Scientist: How does a nanobody grip a mostly helical surface where exposed leucines and an isoleucine sit among polar groups and a charged arginine? That is the problem posed by this BolA family transcriptional regulator from Gammaproteobacteria.

The target is: MNEQDLMQRIKEIYPDAEISVAGESCSFEVNVTTPAFADMKSLQRQRSILTLFNQEIASGELHALTIRAKTPDEVAAS

The starting nanobody is: QVQLVESVGGLVQPGDSLRLSCAASGPFFSYLDVAWFRQVPGKEREFVSHISADGGTNYADSVEGRFTISRDSAKRTVYLQMNTLAPEDTAAYYCAATIYVDDDYDKASQYVSWGQGTLVTVSS

Here is the predicted structure of the unmutated complex.
């Protein structure tokens, strides 16, 4: 699992998202910014991204995935 | 890795209660949907109960009102309280988990992690 694979899978469900990925090997931190999150609670946002990696999480290929999921308005207000 | 470990089952009498537990390894517990399935040898797995990551619950008609599913985030554990047990509840019980399941929470194919199973026997 690498940064490009992470970004590609997320882009498939959120094609307008601004994505940054940090981390290495099996532990990553992902920032995803898209207006599509506006009607979603934080847990819903996080699970929509985590489910893309169900197999890697179950097998242990992916040890940790920290997700920061915000709308552009939420990013601007911080 | 998501590893699921069920508690030891047991041999009980009709009308007795038994509580099963399913402990999950790793940091993803708070995102997991967890279900219990049961299987009698020679038959397909039967859905028993489901609990979503946010606490919503679902039950098979055959156990509703007798069984209660719950989760404890501090212990990373899901419980199945089985009351008023009957001989037809005799089976191997399996816990299963996945990050997300929607309407198909009662389909075994939706779950990516499985426990080894624990035997519950209700005498006749």
């Amino acid at each position: 699992m690498n940064e490009q694979d992470l970004m590609q899978r997320i882009k498939e469900i959120y094609p307008d998202a601004e994505i940054s990925v940090a981390g290495e090997s099996c532990s990553f931190e992902v920032n995803v910014t898209t207006p599509a999150f506006a009607d979603m609670k934080s847990l819903q946002r996080q699970r929509s991204i985590l489910t893309l990696f169900n197999q890697e999480i179950a097998s242990g290929e992916l040890h940790a995935l920290t997700i920061r999921a915000k709308t552009p308005d939420e990013v601007a207000a911080s | 890795q998501v590893q699921l470990v069920e508690s030891v089952g047991g041999l009980v009498q009709p009308g007795d209660s038994l509580r099963l537990s399913c402990a999950a390894s790793g940091p993803f517990f708070s995102y997991l949907d967890v279900a219990w399935f049961r299987q009698v040898p020679g038959k397909e797995r039967e859905f028993v109960s489901h609990i979503s990551a946010d606490g919503g619950t679902n039950y098979a008609d055959s156990v509703e009102g007798r069984f209660t599913i719950s989760r404890d985030s501090a212990k990373r554990t899901v419980y199945l309280q089985m009351n008023t047990l009957a001989p037809e509840d005799t089976a191997a019980y399996y816990c299963a988990a996945t990050i997300y399941v929607d309407d198909d929470y009662d389909k075994a194919s939706q779950y990516v992690s499985w426990g080894q199973g624990t035997l519950v026997t209700v005498s006749s």

Colleague: The structures and binding effects here are all computed, with none measured by experiment. Numbering runs sequentially along each chain, without an antibody scheme. The binder's CDR1 lies along the target from L43 to A64, CDR3 meets the helical stretch from R47 to A58, and the framework's V2 forms a backbone hydrogen bond with target A58.

Scientist: What happens with Y to D at position 31, in CDR1?

Colleague: Predicted affinity is far lower, so the start remains the running best. Y31 rests against target L43, Q46, R47 and L50, while the variant has no reliable placement. A short, charged side chain probably cannot cover those leucines.

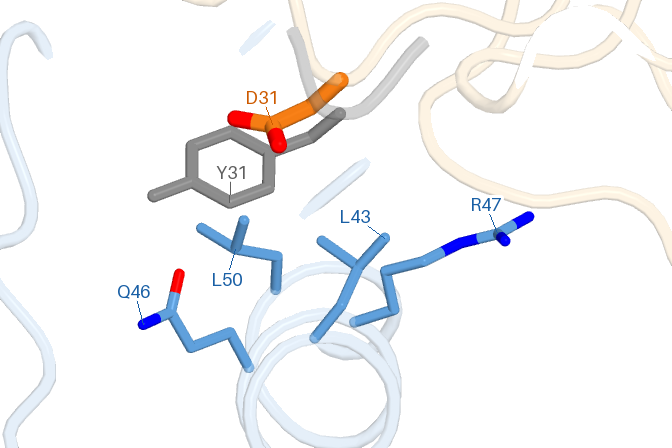
Y to D at position 31 beside target L43, Q46, R47 and L50, with the old side chain gray, the new orange and target residues blue. Only one of the repeated predictions is pictured each time, with dashes for its possible hydrogen bonds; the text counts only contacts that most of the models share.

Scientist: And F to Y at position 28 with D to E at position 33, both in CDR1?

Colleague: The pair gives much lower predicted affinity and is dropped. F28 contacts target L50, I57, H63 and A64, and D33 forms a salt bridge with target R47. An added hydroxyl or a longer acid could upset these, but no dependable pose emerges to show which.

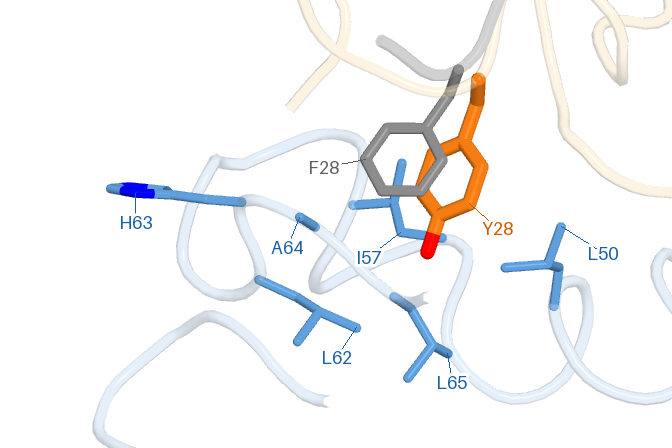
F to Y at position 28, overlaid on the earlier pose, near target L50, I57, H63 and A64.

Scientist: What about V to T at position 101, in CDR3?

Colleague: Predicted affinity is essentially unchanged, and valine stays. Neither residue keeps up a contact with the target, which may be why a polar group of similar size is tolerated.

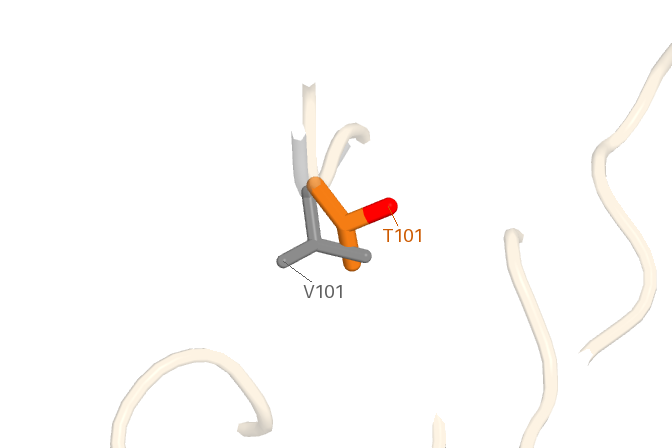
V to T at position 101, with no target residue close enough to draw.

Scientist: Still in CDR3, how does S to D at position 113 fare?

Colleague: It is set aside, with far lower predicted affinity. S113 only grazes target A58, and the variant's placement is uncertain. So light a contact doesn't explain the loss.

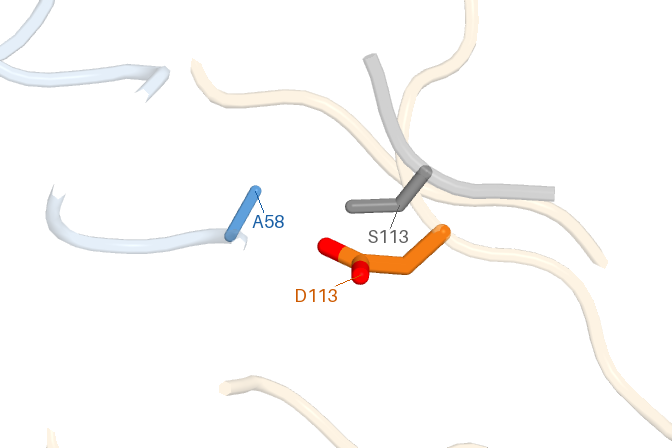
S to D at position 113, near target A58.

Scientist: Suppose a step combines D to E at position 33, A to D at position 53 in CDR2, and S to F at position 113.

Colleague: Predicted affinity is again much lower, and none is kept. Binder D33 and A53 both meet target R47. More acid nearby might seem attractive, but salt bridges need geometry as well as charge. Without a credible pose, these changes can't be separated from the bulkier F113.

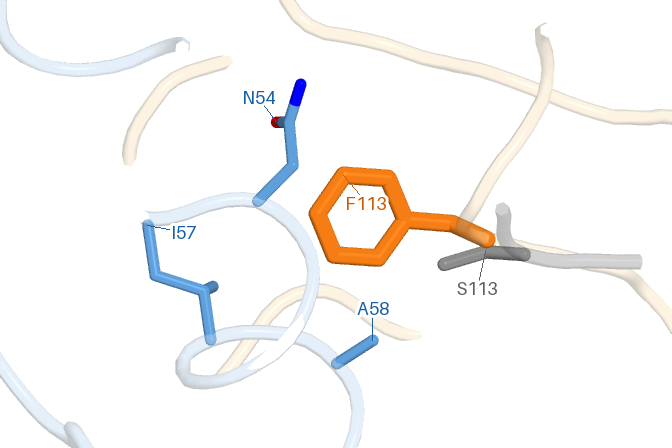
S to F at position 113, near target N54, I57 and A58.

Scientist: What of L to I at position 32, D to S at position 54 and T to R at position 98, one in each CDR?

Colleague: Together they leave predicted affinity far lower, so the start stands. Binder L32 has no lasting contact, D54 brushes target L43, and T98 hydrogen-bonds to target N54. Arginine may be too long for that bond, though the variant's position is unresolved.

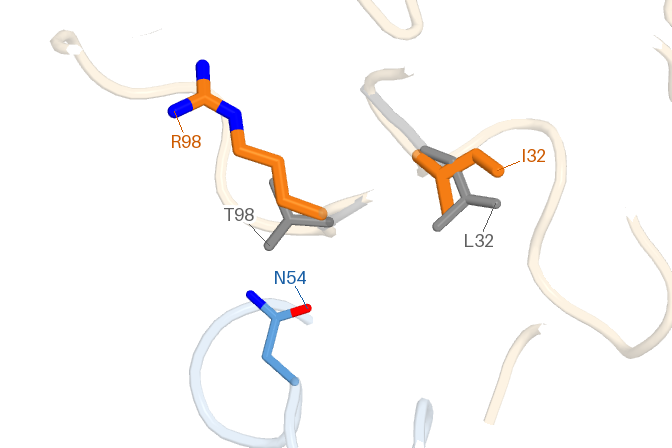
T to R at position 98 and L to I at position 32, overlaid on the earlier pose, with target N54.

Scientist: And S to R at position 30, in CDR1?

Colleague: Predicted affinity is far higher, making this the running best. Serine has no stable contact, whereas arginine just reaches target L43 and Q46. Meanwhile binder F28 loses target L50. Arginine's reach may help, but these contacts hardly account for so large a gain.

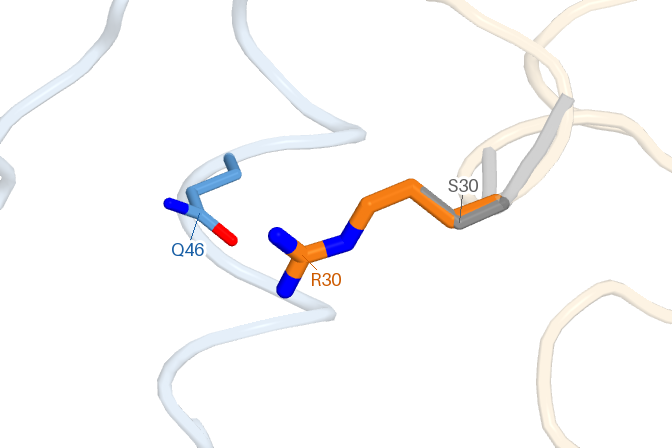
S to R at position 30, near target Q46.

Scientist: From there, take F to I at position 28, A to V at position 53 and V to L at position 112, in CDR3.

Colleague: That step has much lower predicted affinity and is discarded. F28 lies against target I57, H63, A64 and L65, A53 against R47, and V112 against N54 and A58. All the replacements are nonpolar, yet no convincing pose results, suggesting that shape matters too.

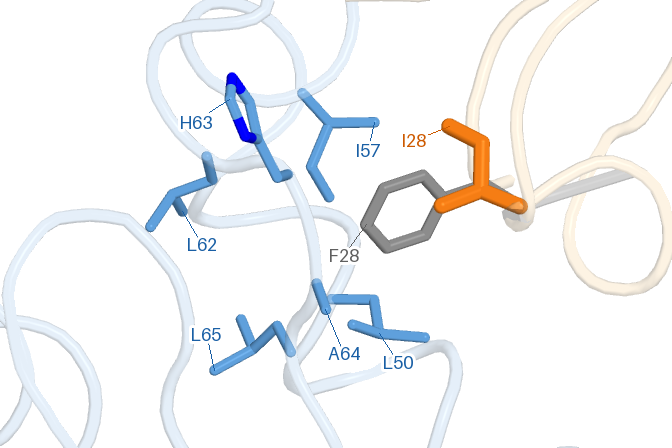
F to I at position 28, overlaid on the earlier pose, near target I57, H63, A64 and L65.

Scientist: How about F to W at position 28 with I to Y at position 99, in CDR3?

Colleague: Far lower predicted affinity leaves the running best as it is. I99 nestles among target R47, L50, T51, N54 and I57, and its backbone hydrogen-bonds to R47 and N54. Either larger side chain could crowd the interface, and the variant can't be placed reliably.

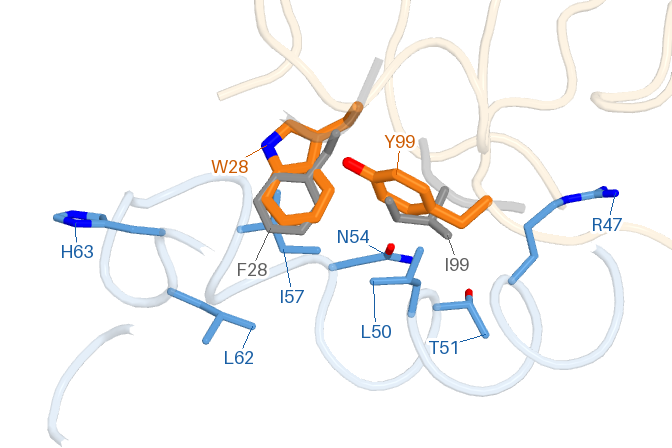
I to Y at position 99 and F to W at position 28, near target R47, L50, N54, I57 and H63.

Scientist: What about F to W at position 28, Y to F at position 31 and Y to V at position 100, in CDR3?

Colleague: Predicted affinity is higher, and all three carry forward. W28 reaches target L50 while holding I57, H63 and A64, though not L65. F31 keeps tyrosine's contacts, and V100 adds target T51 to R47. Binder Q1 also gains a backbone hydrogen bond with target I57. No single change earns the credit, but tryptophan's presence here casts suspicion on Y99 in the previous step.

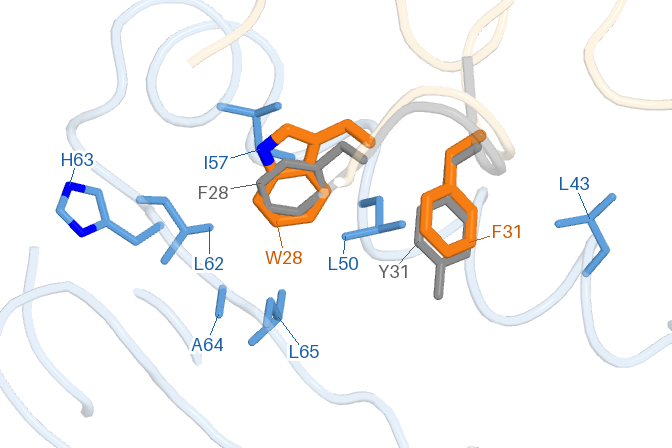
F to W at position 28 and Y to F at position 31, near target L43, L50, I57, H63 and A64.

Scientist: Then F to M at position 31?

Colleague: Predicted affinity is much lower, so phenylalanine stays. Methionine touches the same target residues and keeps the backbone bond to R47, while binder W28 loses target H63. That alone explains little, but a rigid ring may support the loop better than a flexible chain.

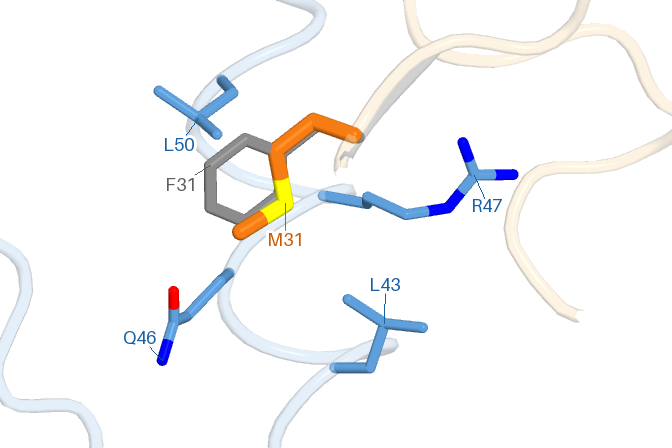
F to M at position 31, beside target L43, Q46, R47 and L50.

Scientist: And R to Y at position 30?

Colleague: Tyrosine gives lower predicted affinity, and arginine remains. Both merely skim target L43, so the contacts offer no explanation. Arginine's charge or flexibility may matter.

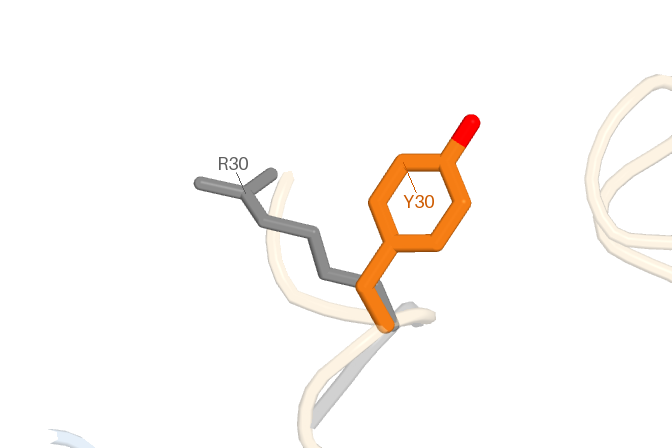
R to Y at position 30, with no target residue near enough to show.

Scientist: Consider D to E at position 33, T to E at position 98 and V to A at position 112.

Colleague: With these, predicted affinity is far lower, and none survives. They alter the salt bridge to target R47, the hydrogen bond to N54, and the packing against N54 and A58. No trustworthy pose remains to single out a cause.

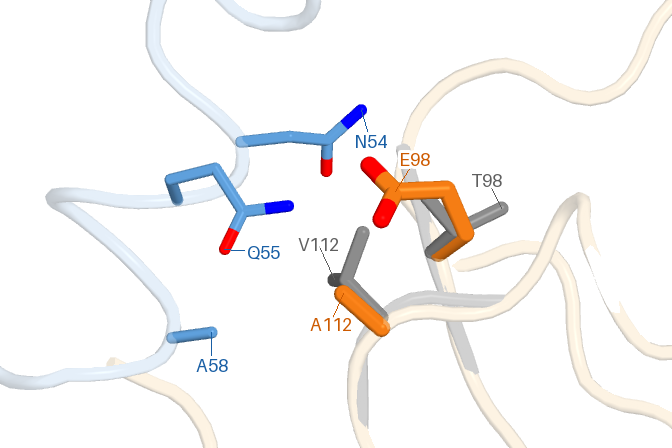
V to A at position 112 and T to E at position 98, overlaid on the earlier pose, near target N54, Q55 and A58.

Scientist: What does I to L at position 99 do?

Colleague: It yields much lower predicted affinity, so isoleucine is retained. I99 now fits against target R47, L50, T51 and I57, with backbone bonds to T51 and N54, whereas the leucine variant has no settled pose. The two are isomers, so branching close to the backbone probably matters.

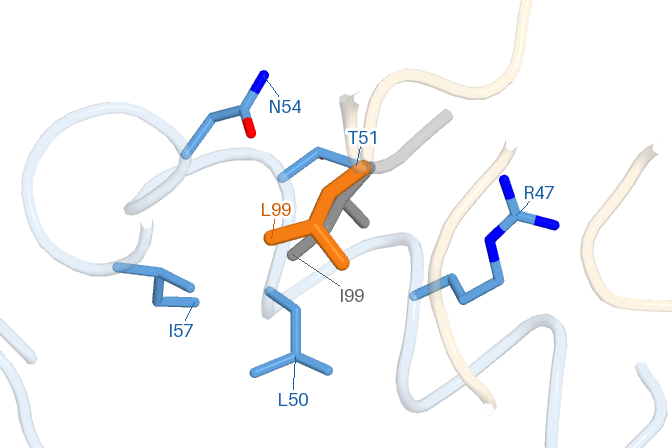
I to L at position 99, among target R47, L50, T51, N54 and I57.

Scientist: And W to Y at position 28?

Colleague: Predicted affinity is lower, and tryptophan stays. Tyrosine keeps target I57 and hydrogen-bonds to the backbone of L65, but gives up L50, H63 and A64. Binder R30 gains a bond to target Q46. The new bonds apparently don't repay the lost packing.

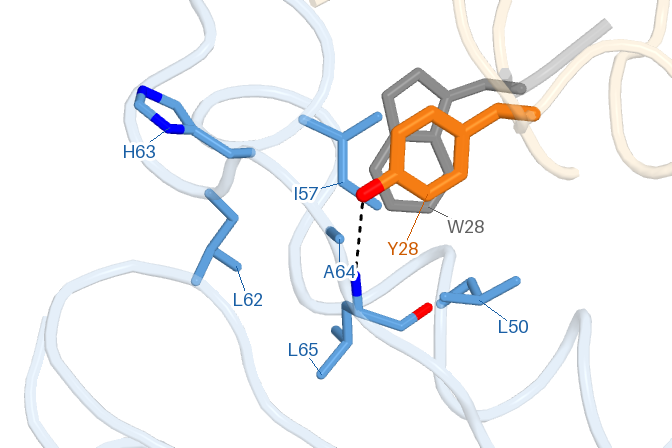
W to Y at position 28, near target L50, I57, H63, A64 and L65.

Scientist: What about V to T at position 101 with V to H at position 112?

Colleague: This step has higher predicted affinity and becomes the running best. T101 still makes no persistent contact, while H112 holds target N54 and trades A58 for Q55. A polar ring may suit those amides. Histidine is the likelier contributor, since threonine alone was neutral, albeit in an earlier design.

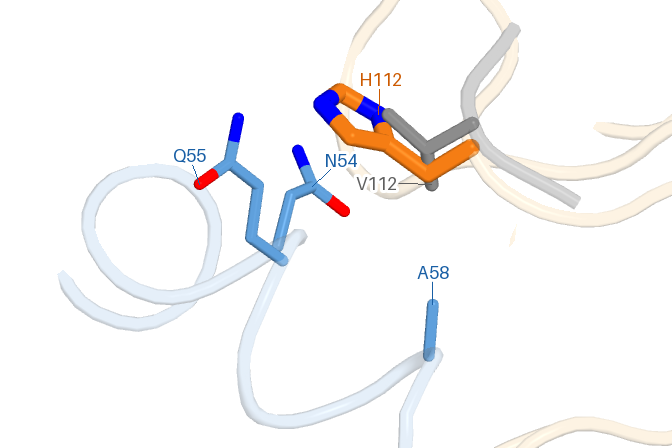
V to H at position 112, near target N54, Q55 and A58.

Scientist: Which design is best overall?

Colleague: That last one, with far higher predicted affinity than the start and a confidently modelled interface. It carries W28, R30, F31, V100, T101 and H112.

Its sequence is: QVQLVESVGGLVQPGDSLRLSCAASGPWFRFLDVAWFRQVPGKEREFVSHISADGGTNYADSVEGRFTISRDSAKRTVYLQMNTLAPEDTAAYYCAATIVTDDDYDKASQYHSWGQGTLVTVSS

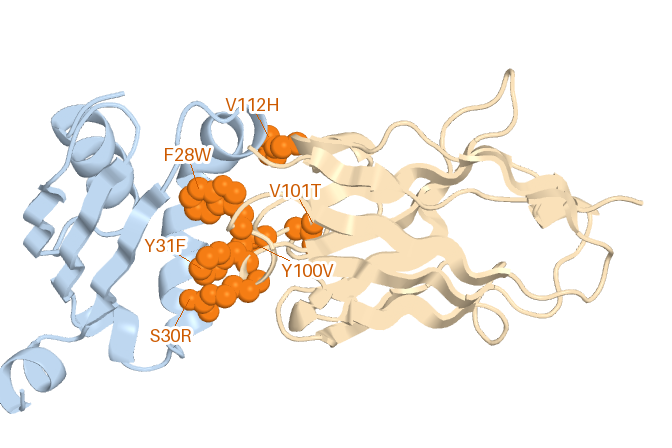
The final complex, with the target pale blue, the binder pale orange and side chains that differ from the start as orange spheres.

Scientist: So what does this target want from a binder?

Colleague: The predictions favor aromatic rings in CDR1: tryptophan at 28 against target I57 and L62 through A64, and phenylalanine at 31 over L43 to L50. They favor arginine at 30, which ends up hydrogen-bonded to target Q46, and isoleucine at 99 against the helix. The best design also has V100 against target R47 and T51, and H112 against N54 and Q55. It preserves the D33 salt bridge to target R47, the T98 bond to N54, and backbone bonds from Q1 and V2 to I57 and A58.

The predictions argue against aspartate or methionine at 31, tyrosine at 28 or 30, leucine at 99 and aspartate at 113. Replacing D33, A53 or T98 also looks risky, though that evidence comes only from combined changes.